# Varying a minibinder against a Veg family protein

The target is a Veg family protein from Bacillota: MRKAKLQLEAVKAALEKMRGEYVVMNINRGRNKFERAEGVLTDLYPSIFTVVSDGKVTSYSYNDILSRNIRFCAKK

The starting design is a 92-residue minibinder: SDEALFAEFLRNFRIFKRNLRSVRENGEVDEKLNAKFNKRSAKIMQAFFSFARKQGVSMRHEGLAALLAKIRKDPKLKAEFLKHMREYLASQ

Predicted starting complex, target first:
Amino acid sequence: MRKAKLQLEAVKAALEKMRGEYVVMNINRGRNKFERAEGVLTDLYPSIFTVVSDGKVTSYSYNDILSRNIRFCAKK
Amino acid sequence: SDEALFAEFLRNFRIFKRNLRSVRENGEVDEKLNAKFNKRSAKIMQAFFSFARKQGVSMRHEGLAALLAKIRKDPKLKAEFLKHMREYLASQ
Repeated sequence: MRKAKLQLEAVKAALEKMRGEYVVMNINRGRNKFERAEGVLTDLYPSIFTVVSDGKVTSYSYNDILSRNIRFCAKK
Repeated sequence: SDEALFAEFLRNFRIFKRNLRSVRENGEVDEKLNAKFNKRSAKIMQAFFSFARKQGVSMRHEGLAALLAKIRKDPKLKAEFLKHMREYLASQ
């Protein structure tokens, strides 16, 4: 079932609404590695976005959201 | 002192800006720059982002830089920022 373009647009729209907000992400790295990342979503580039935590910058691909390697968690 | 605290903030802000430039120009984060942030410098940056959100500025690098420029020009805003930072640091 092809939904990739609609899902990408939905991801970008959701991230745009979240810009400047503190976000919490769960990142599946495989090999029993399970990372939690959090920070302020600052910039959206064509293929990646940036999250800044404690002055440290991290970038993530929209494709990692589409593949469910990154999932946003509720704040709290 | 207020001047020492502001200088400490500026050092951290410059590292942050340099890293955002690395992403913009090279497509990748500079992990050596990230490694310069210890627990205290991280809280200083958290306080700045908290203040920026309160001021309603764009949380993009351009909006954050514009806020800093305003802070440097306006002694009342600078005092408000440093008060916010002290309170933020004390809350932990």

All structures and binding effects described here come from computation rather than measurement.

## The strand surface and the G55 turn

The first variant combined two changes to the binder, M45R and M59E. M45, in the third helix, lay against the target's G55, while M59, in the following loop, rested on the target's G20 and V40. The modelled interface deteriorated sharply, and the binder could no longer be placed with confidence. Both changes put a charge where a nonpolar side chain had covered the target. Shedding the water around those charges was probably costly, though either change could have been responsible.

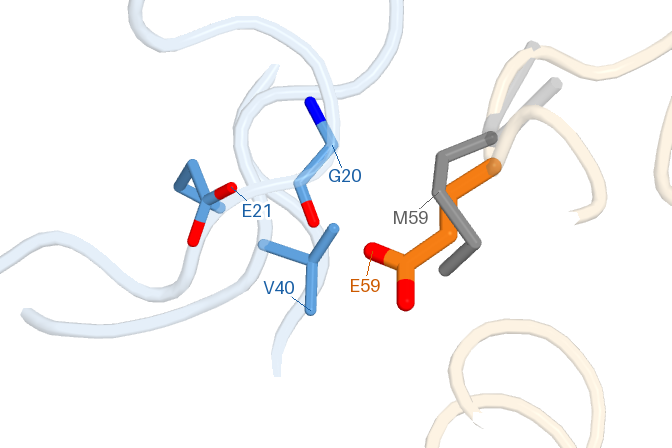
M59E near the target's G20, E21 and V40, overlaid on the parent's pose, with the old side chain in gray, the new one in orange and target residues in blue. Here and below, any dashes link polar atoms that lie close in one sampled model; a bond that most other predictions lack is treated as absent in the text.

Next came V29E and F37H, both in binder loops. V29 had touched the target's V57 and T58, and F37 had covered its G55 and K56. This variant scored far below the parent sequence and yielded no reliable pose. Glutamate is a poor partner for a valine, and histidine is smaller and more polar than phenylalanine, so either may have weakened the nonpolar packing.

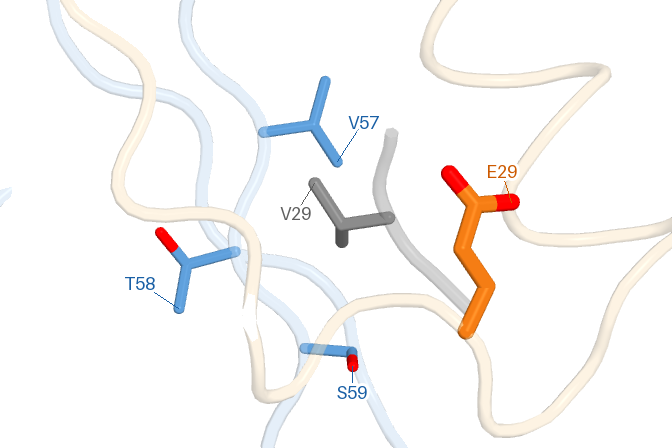
V29E beside the target's V57, T58 and S59, overlaid on the parent's pose.

## Around R19 and G20

R60S shortened a binder loop residue that leaned on the target's R19, bringing two positive charges close together. The variant scored below the parent sequence, and its position on the target became uncertain. Removing a like charge might have been expected to help, but serine also gives up most of arginine's reach. Contact along the side chain may have been worth more than the repulsion cost.

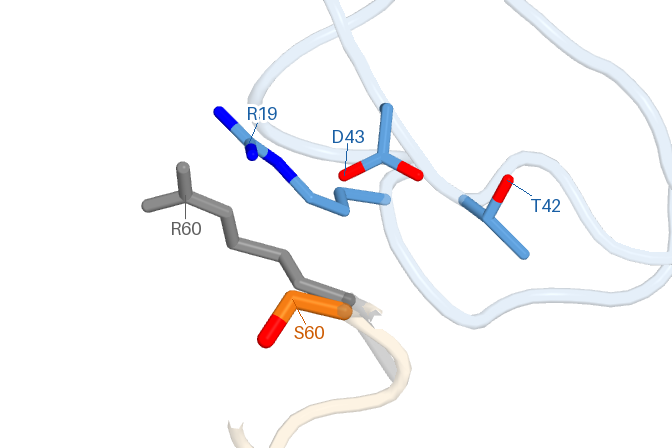
R60S with the target's R19, T42 and D43, overlaid on the parent's pose.

In the binder's third helix, R53 formed a hydrogen bond to the backbone of the target's G20. With R53Q, the modelled interface deteriorated, leaving no dependable binding geometry. Glutamine can also donate hydrogen bonds, but it is shorter and uncharged, and it may have been unable to hold the same backbone contact.

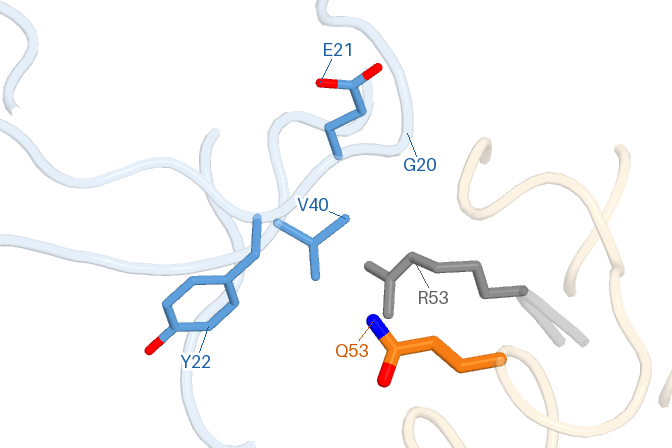
R53Q near the target's G20, E21, Y22 and V40.

## Nonpolar contacts along G55, K56 and V57

F37Y and M59R revisited the binder's ring over the target's G55 and K56 and its methionine on G20 and V40. The pair scored below the parent sequence, again without a trustworthy pose. Tyrosine adds a hydroxyl that needs water or a bonding partner, and arginine brings a charge to a nonpolar contact. Their separate effects could not be told apart.

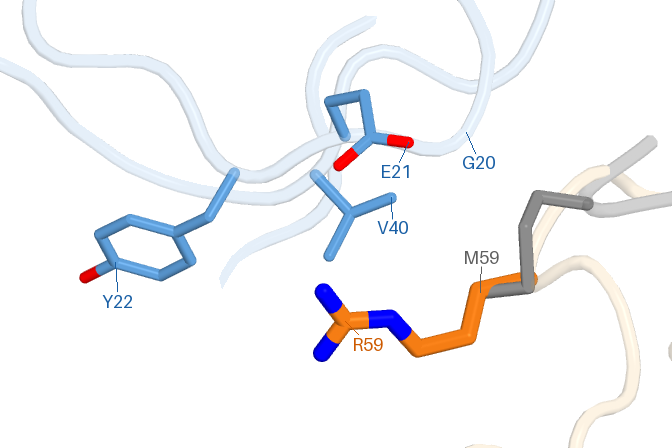
M59R near the target's G20, E21, Y22 and V40.

F37A then trimmed that same ring to a methyl group, with no other change. The modelled interface deteriorated, and the binder's placement was unresolved. Glycine has no side chain, so the target's G55 offers exposed backbone on which a broad ring can lie. Alanine probably could not cover it or reach along K56.

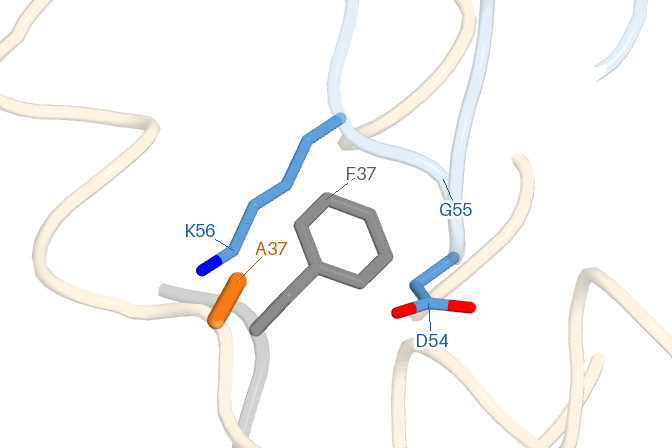
F37A beside the target's D54, G55 and K56, overlaid on the parent's pose.

In the binder's first helix, L20 sat against the target's V57, as did its neighbours F16 and N19. L20S scored far below the parent sequence, and no convincing complex emerged. Leucine against valine is a typical hydrophobic contact, and a small, polar serine would likely leave a gap there. It may also have loosened the binder's own helix packing.

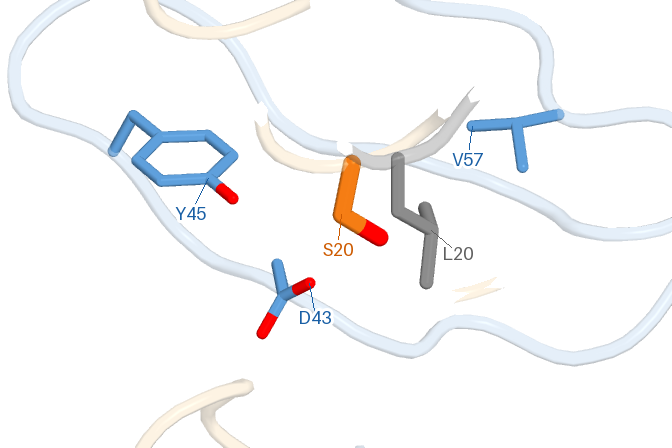
L20S with the target's D43, Y45 and V57.

## The third helix, from V40 to D54

F49M altered a residue in the binder's third helix that pressed on the target's V40 and V52. Here the modelled interface improved greatly. M49 kept the contact with V40, and farther along the chain the binder's H61 came to rest on the target's D43. A flexible methionine may fit this valine surface more easily than a rigid ring, letting the adjoining part of the binder settle. The variant became the new parent sequence.

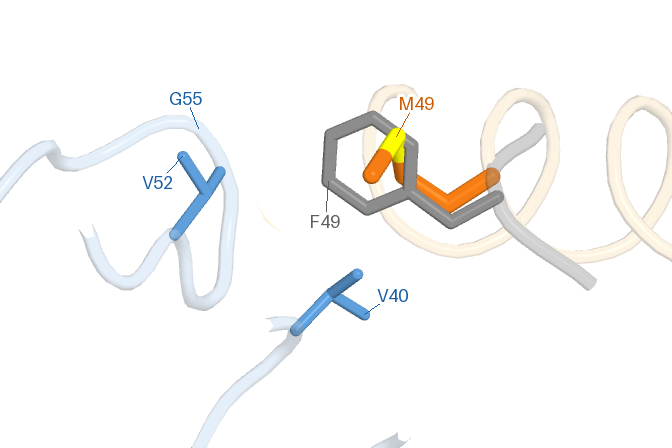
F49M with the target's V40, V52 and G55.

The following variant paired A42I with R60M. The binder's A42, also in the third helix, touched the target's D54, and R60 still lay beside the target's R19. The modelled interface deteriorated severely, with no pose firm enough to interpret. A branched isoleucine could have crowded D54, while methionine preserved much of the length at position 60 but lost the polar tip. Either could account for the result.

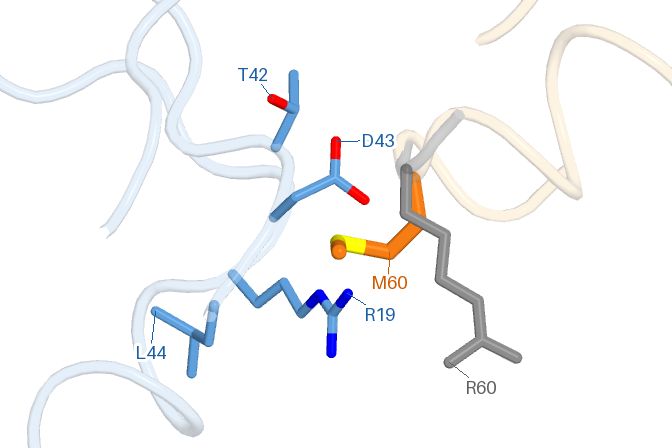
R60M near the target's R19, T42, D43 and L44, overlaid on the parent's pose.

A42G removed the binder's methyl group facing the target's D54 altogether. This variant scored above the parent sequence, although G42 only grazed D54. Glycine usually destabilizes a helix, but here the extra room may have let the target's D54–G55 turn sit more comfortably. The change was carried forward alongside F49M.

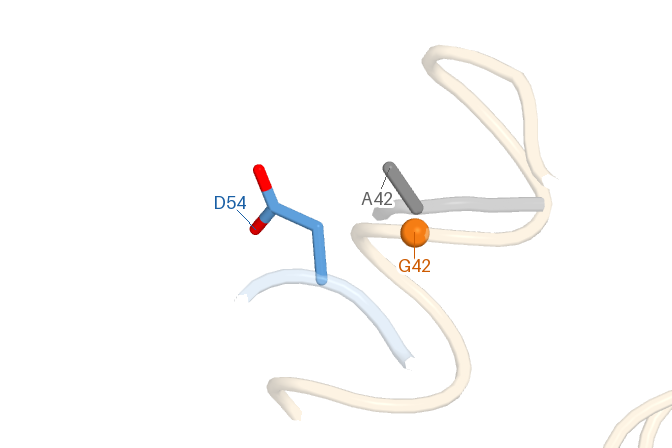
A42G opposite the target's D54.

## Loop contacts at G20 and R19, and the D54 turn

In the updated parent sequence, the binder's M59 touched the target's G20. M59V sent the score far below that of the parent. Valine still met G20 and also contacted V40, but the backbone hydrogen bond between the binder's H61 and the target's D43 disappeared. A short side chain that branches near the backbone may have reshaped the loop, gaining a local contact at the expense of a more useful one nearby.

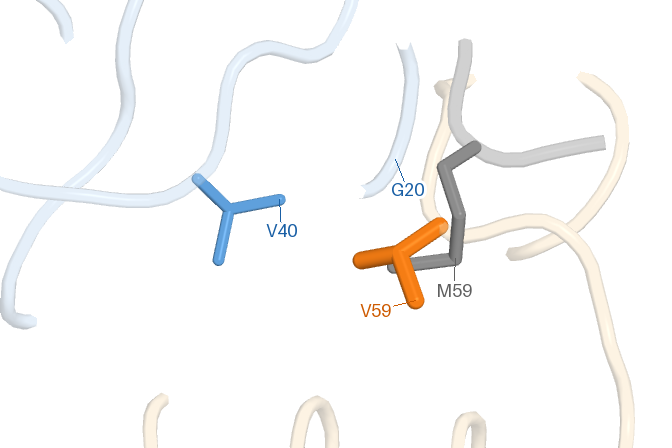
M59V against the target's G20 and V40.

Two conservative changes followed, Q46N and R60K. The binder's Q46 touched and hydrogen-bonded to the target's D54, while R60 sat near the like charge of R19. Together they improved the modelled interface. N46 bonded to both the side chain and the backbone of D54, and K60 lay against R19, although the binder's F16 lost a contact with the target's G55. The shorter amide may suit a close approach to the turn, but the gain belongs to the pair, and both changes entered the parent sequence.

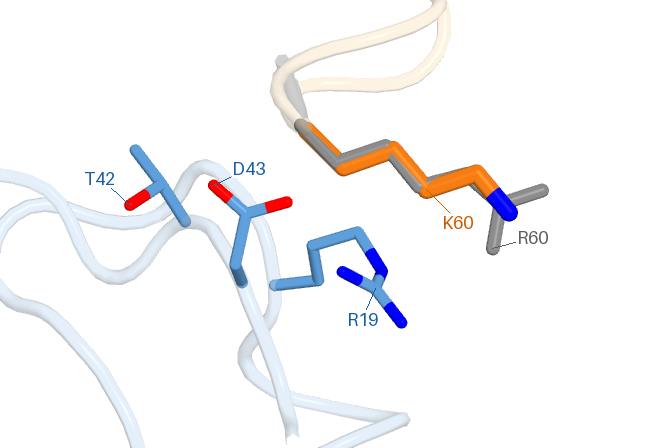
R60K with the target's R19, T42 and D43.

G42K put a long, positive side chain where the binder's glycine had only brushed the target's D54 and G55. The modelled interface deteriorated markedly. K42 reached D54, but it also came close to the target's positively charged K56. Elsewhere, the binder's M59 picked up V40, while M49 lost a contact it had by then formed with V52. Crowding and repulsion probably outweighed any attraction to the aspartate, consistent with glycine faring better than alanine here.

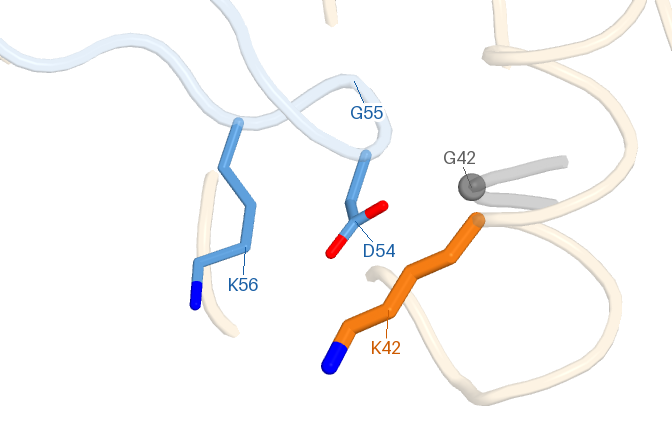
G42K beside the target's D54, G55 and K56.

## The first helix and its neighbouring contacts

F16A and V29L changed two binder residues around the target's V57. F16 spanned V52 and V57, and V29 ran along V57, T58 and S59. The variant fell far below the parent sequence and had no well-defined pose. Losing the ring could have opened a hollow over the two valines, and leucine may have been too large for its site. Neither change was tested alone.

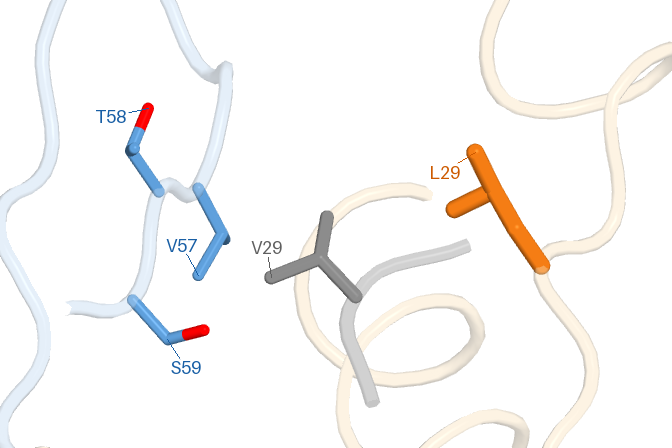
V29L near the target's V57, T58 and S59, overlaid on the parent's pose.

R24I came together with K60R, a return to the original residue. The binder's R24, in the first helix, touched the target's Y45, and K60 lay against R19. This combination scored below the parent sequence. I24 still contacted Y45, whereas R60 stayed near the charge of R19 without resting against it. That fits a modest preference for lysine at position 60, though the change at 24 could equally have mattered.

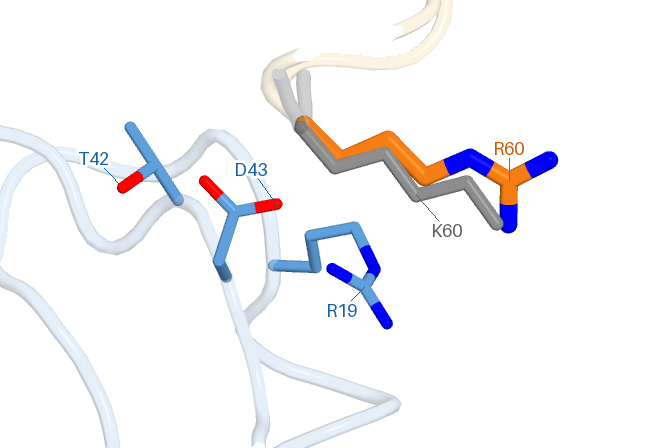
K60R with the target's R19, T42 and D43.

Another variant joined V23M to F37I. The binder's V23 sat on the target's Y45 and T50, and F37 covered G55 and K56. The modelled interface deteriorated substantially. M23 extended its contacts to the target's I48, and I37 kept both of the ring's partners, but the binder's V29 lost touch with S59. These contacts do not readily explain so large a drop. Methionine may have pushed the first helix outward, or isoleucine may have covered the turn less well than a flat ring.

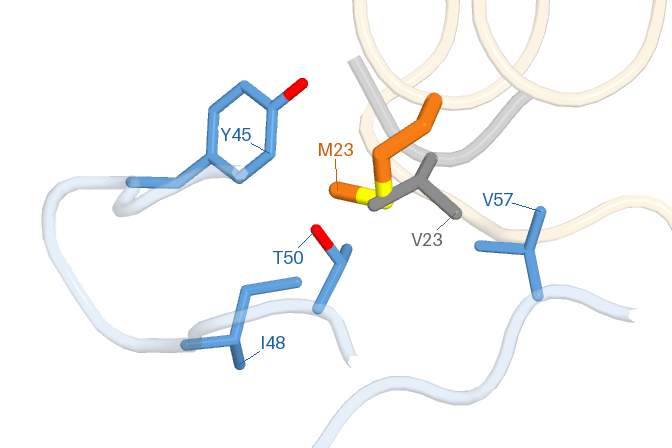
V23M among the target's Y45, I48, T50 and V57.

## Contacts at G55 and D43

M45I and E62Q involved the binder's methionine on the target's G55 and a glutamate in the fourth helix that lay near the like charge of D43. The variant scored about level with the parent sequence. I45 maintained contact with G55 and Q62 only skimmed D43, while the binder's M49 lost V52. Both changes may have been tolerated, or relief from repulsion may have offset poorer packing. Neither was kept.

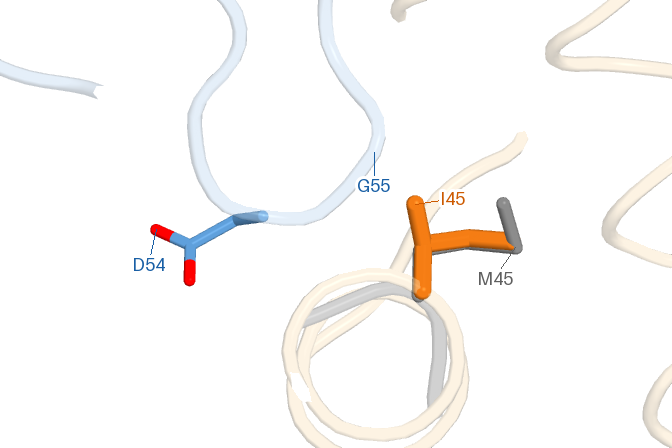
M45I beside the target's D54 and G55.

## What this target wants from a binder

The best design carried F49M, A42G, Q46N and R60K. It scored far above the starting design, and its interface was predicted with confidence.

Its sequence is: SDEALFAEFLRNFRIFKRNLRSVRENGEVDEKLNAKFNKRSGKIMNAFMSFARKQGVSMKHEGLAALLAKIRKDPKLKAEFLKHMREYLASQ

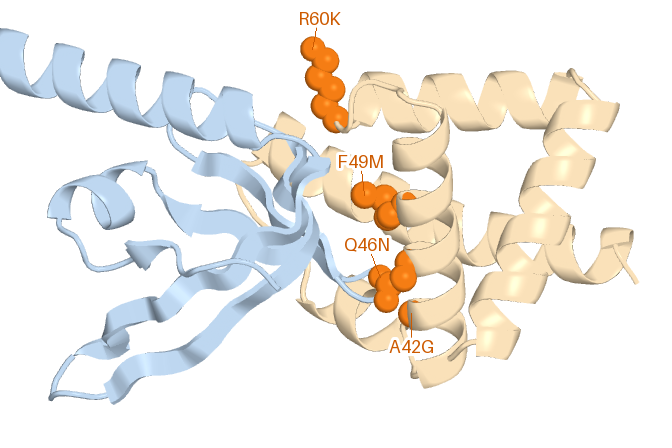
The final complex, with the target in pale blue, the binder in pale orange and the side chains that differ from the start as orange spheres.

The predictions favor nonpolar cover for the target's strands. The binder's F16, L20 and V29 gather around V57, V23 meets Y45 and T50, and a flexible M49 suits V40 and V52 better than phenylalanine. The evidence is most direct for L20 and M49, which were tested singly.

At the target's D54–G55 turn and the adjoining K56, the models favor a close fit: phenylalanine at binder position 37, glycine at 42, a nonpolar residue at 45 and, on the evidence of a paired change, asparagine at 46. N34 adds a hydrogen bond to the backbone of the target's V57.

Toward the target's R19, G20 and D43, the predictions favor arginine at binder position 53, methionine at 59 and a long basic residue at 60, probably lysine, with H61 free to hydrogen-bond to D43. They argue against bulk at 42, shortening 20, 37, 53, 59 or 60 to the residues tried singly there, and, less certainly, placing charges on the nonpolar contacts. An added contact or the removal of a like charge was not enough on its own to predict stronger binding.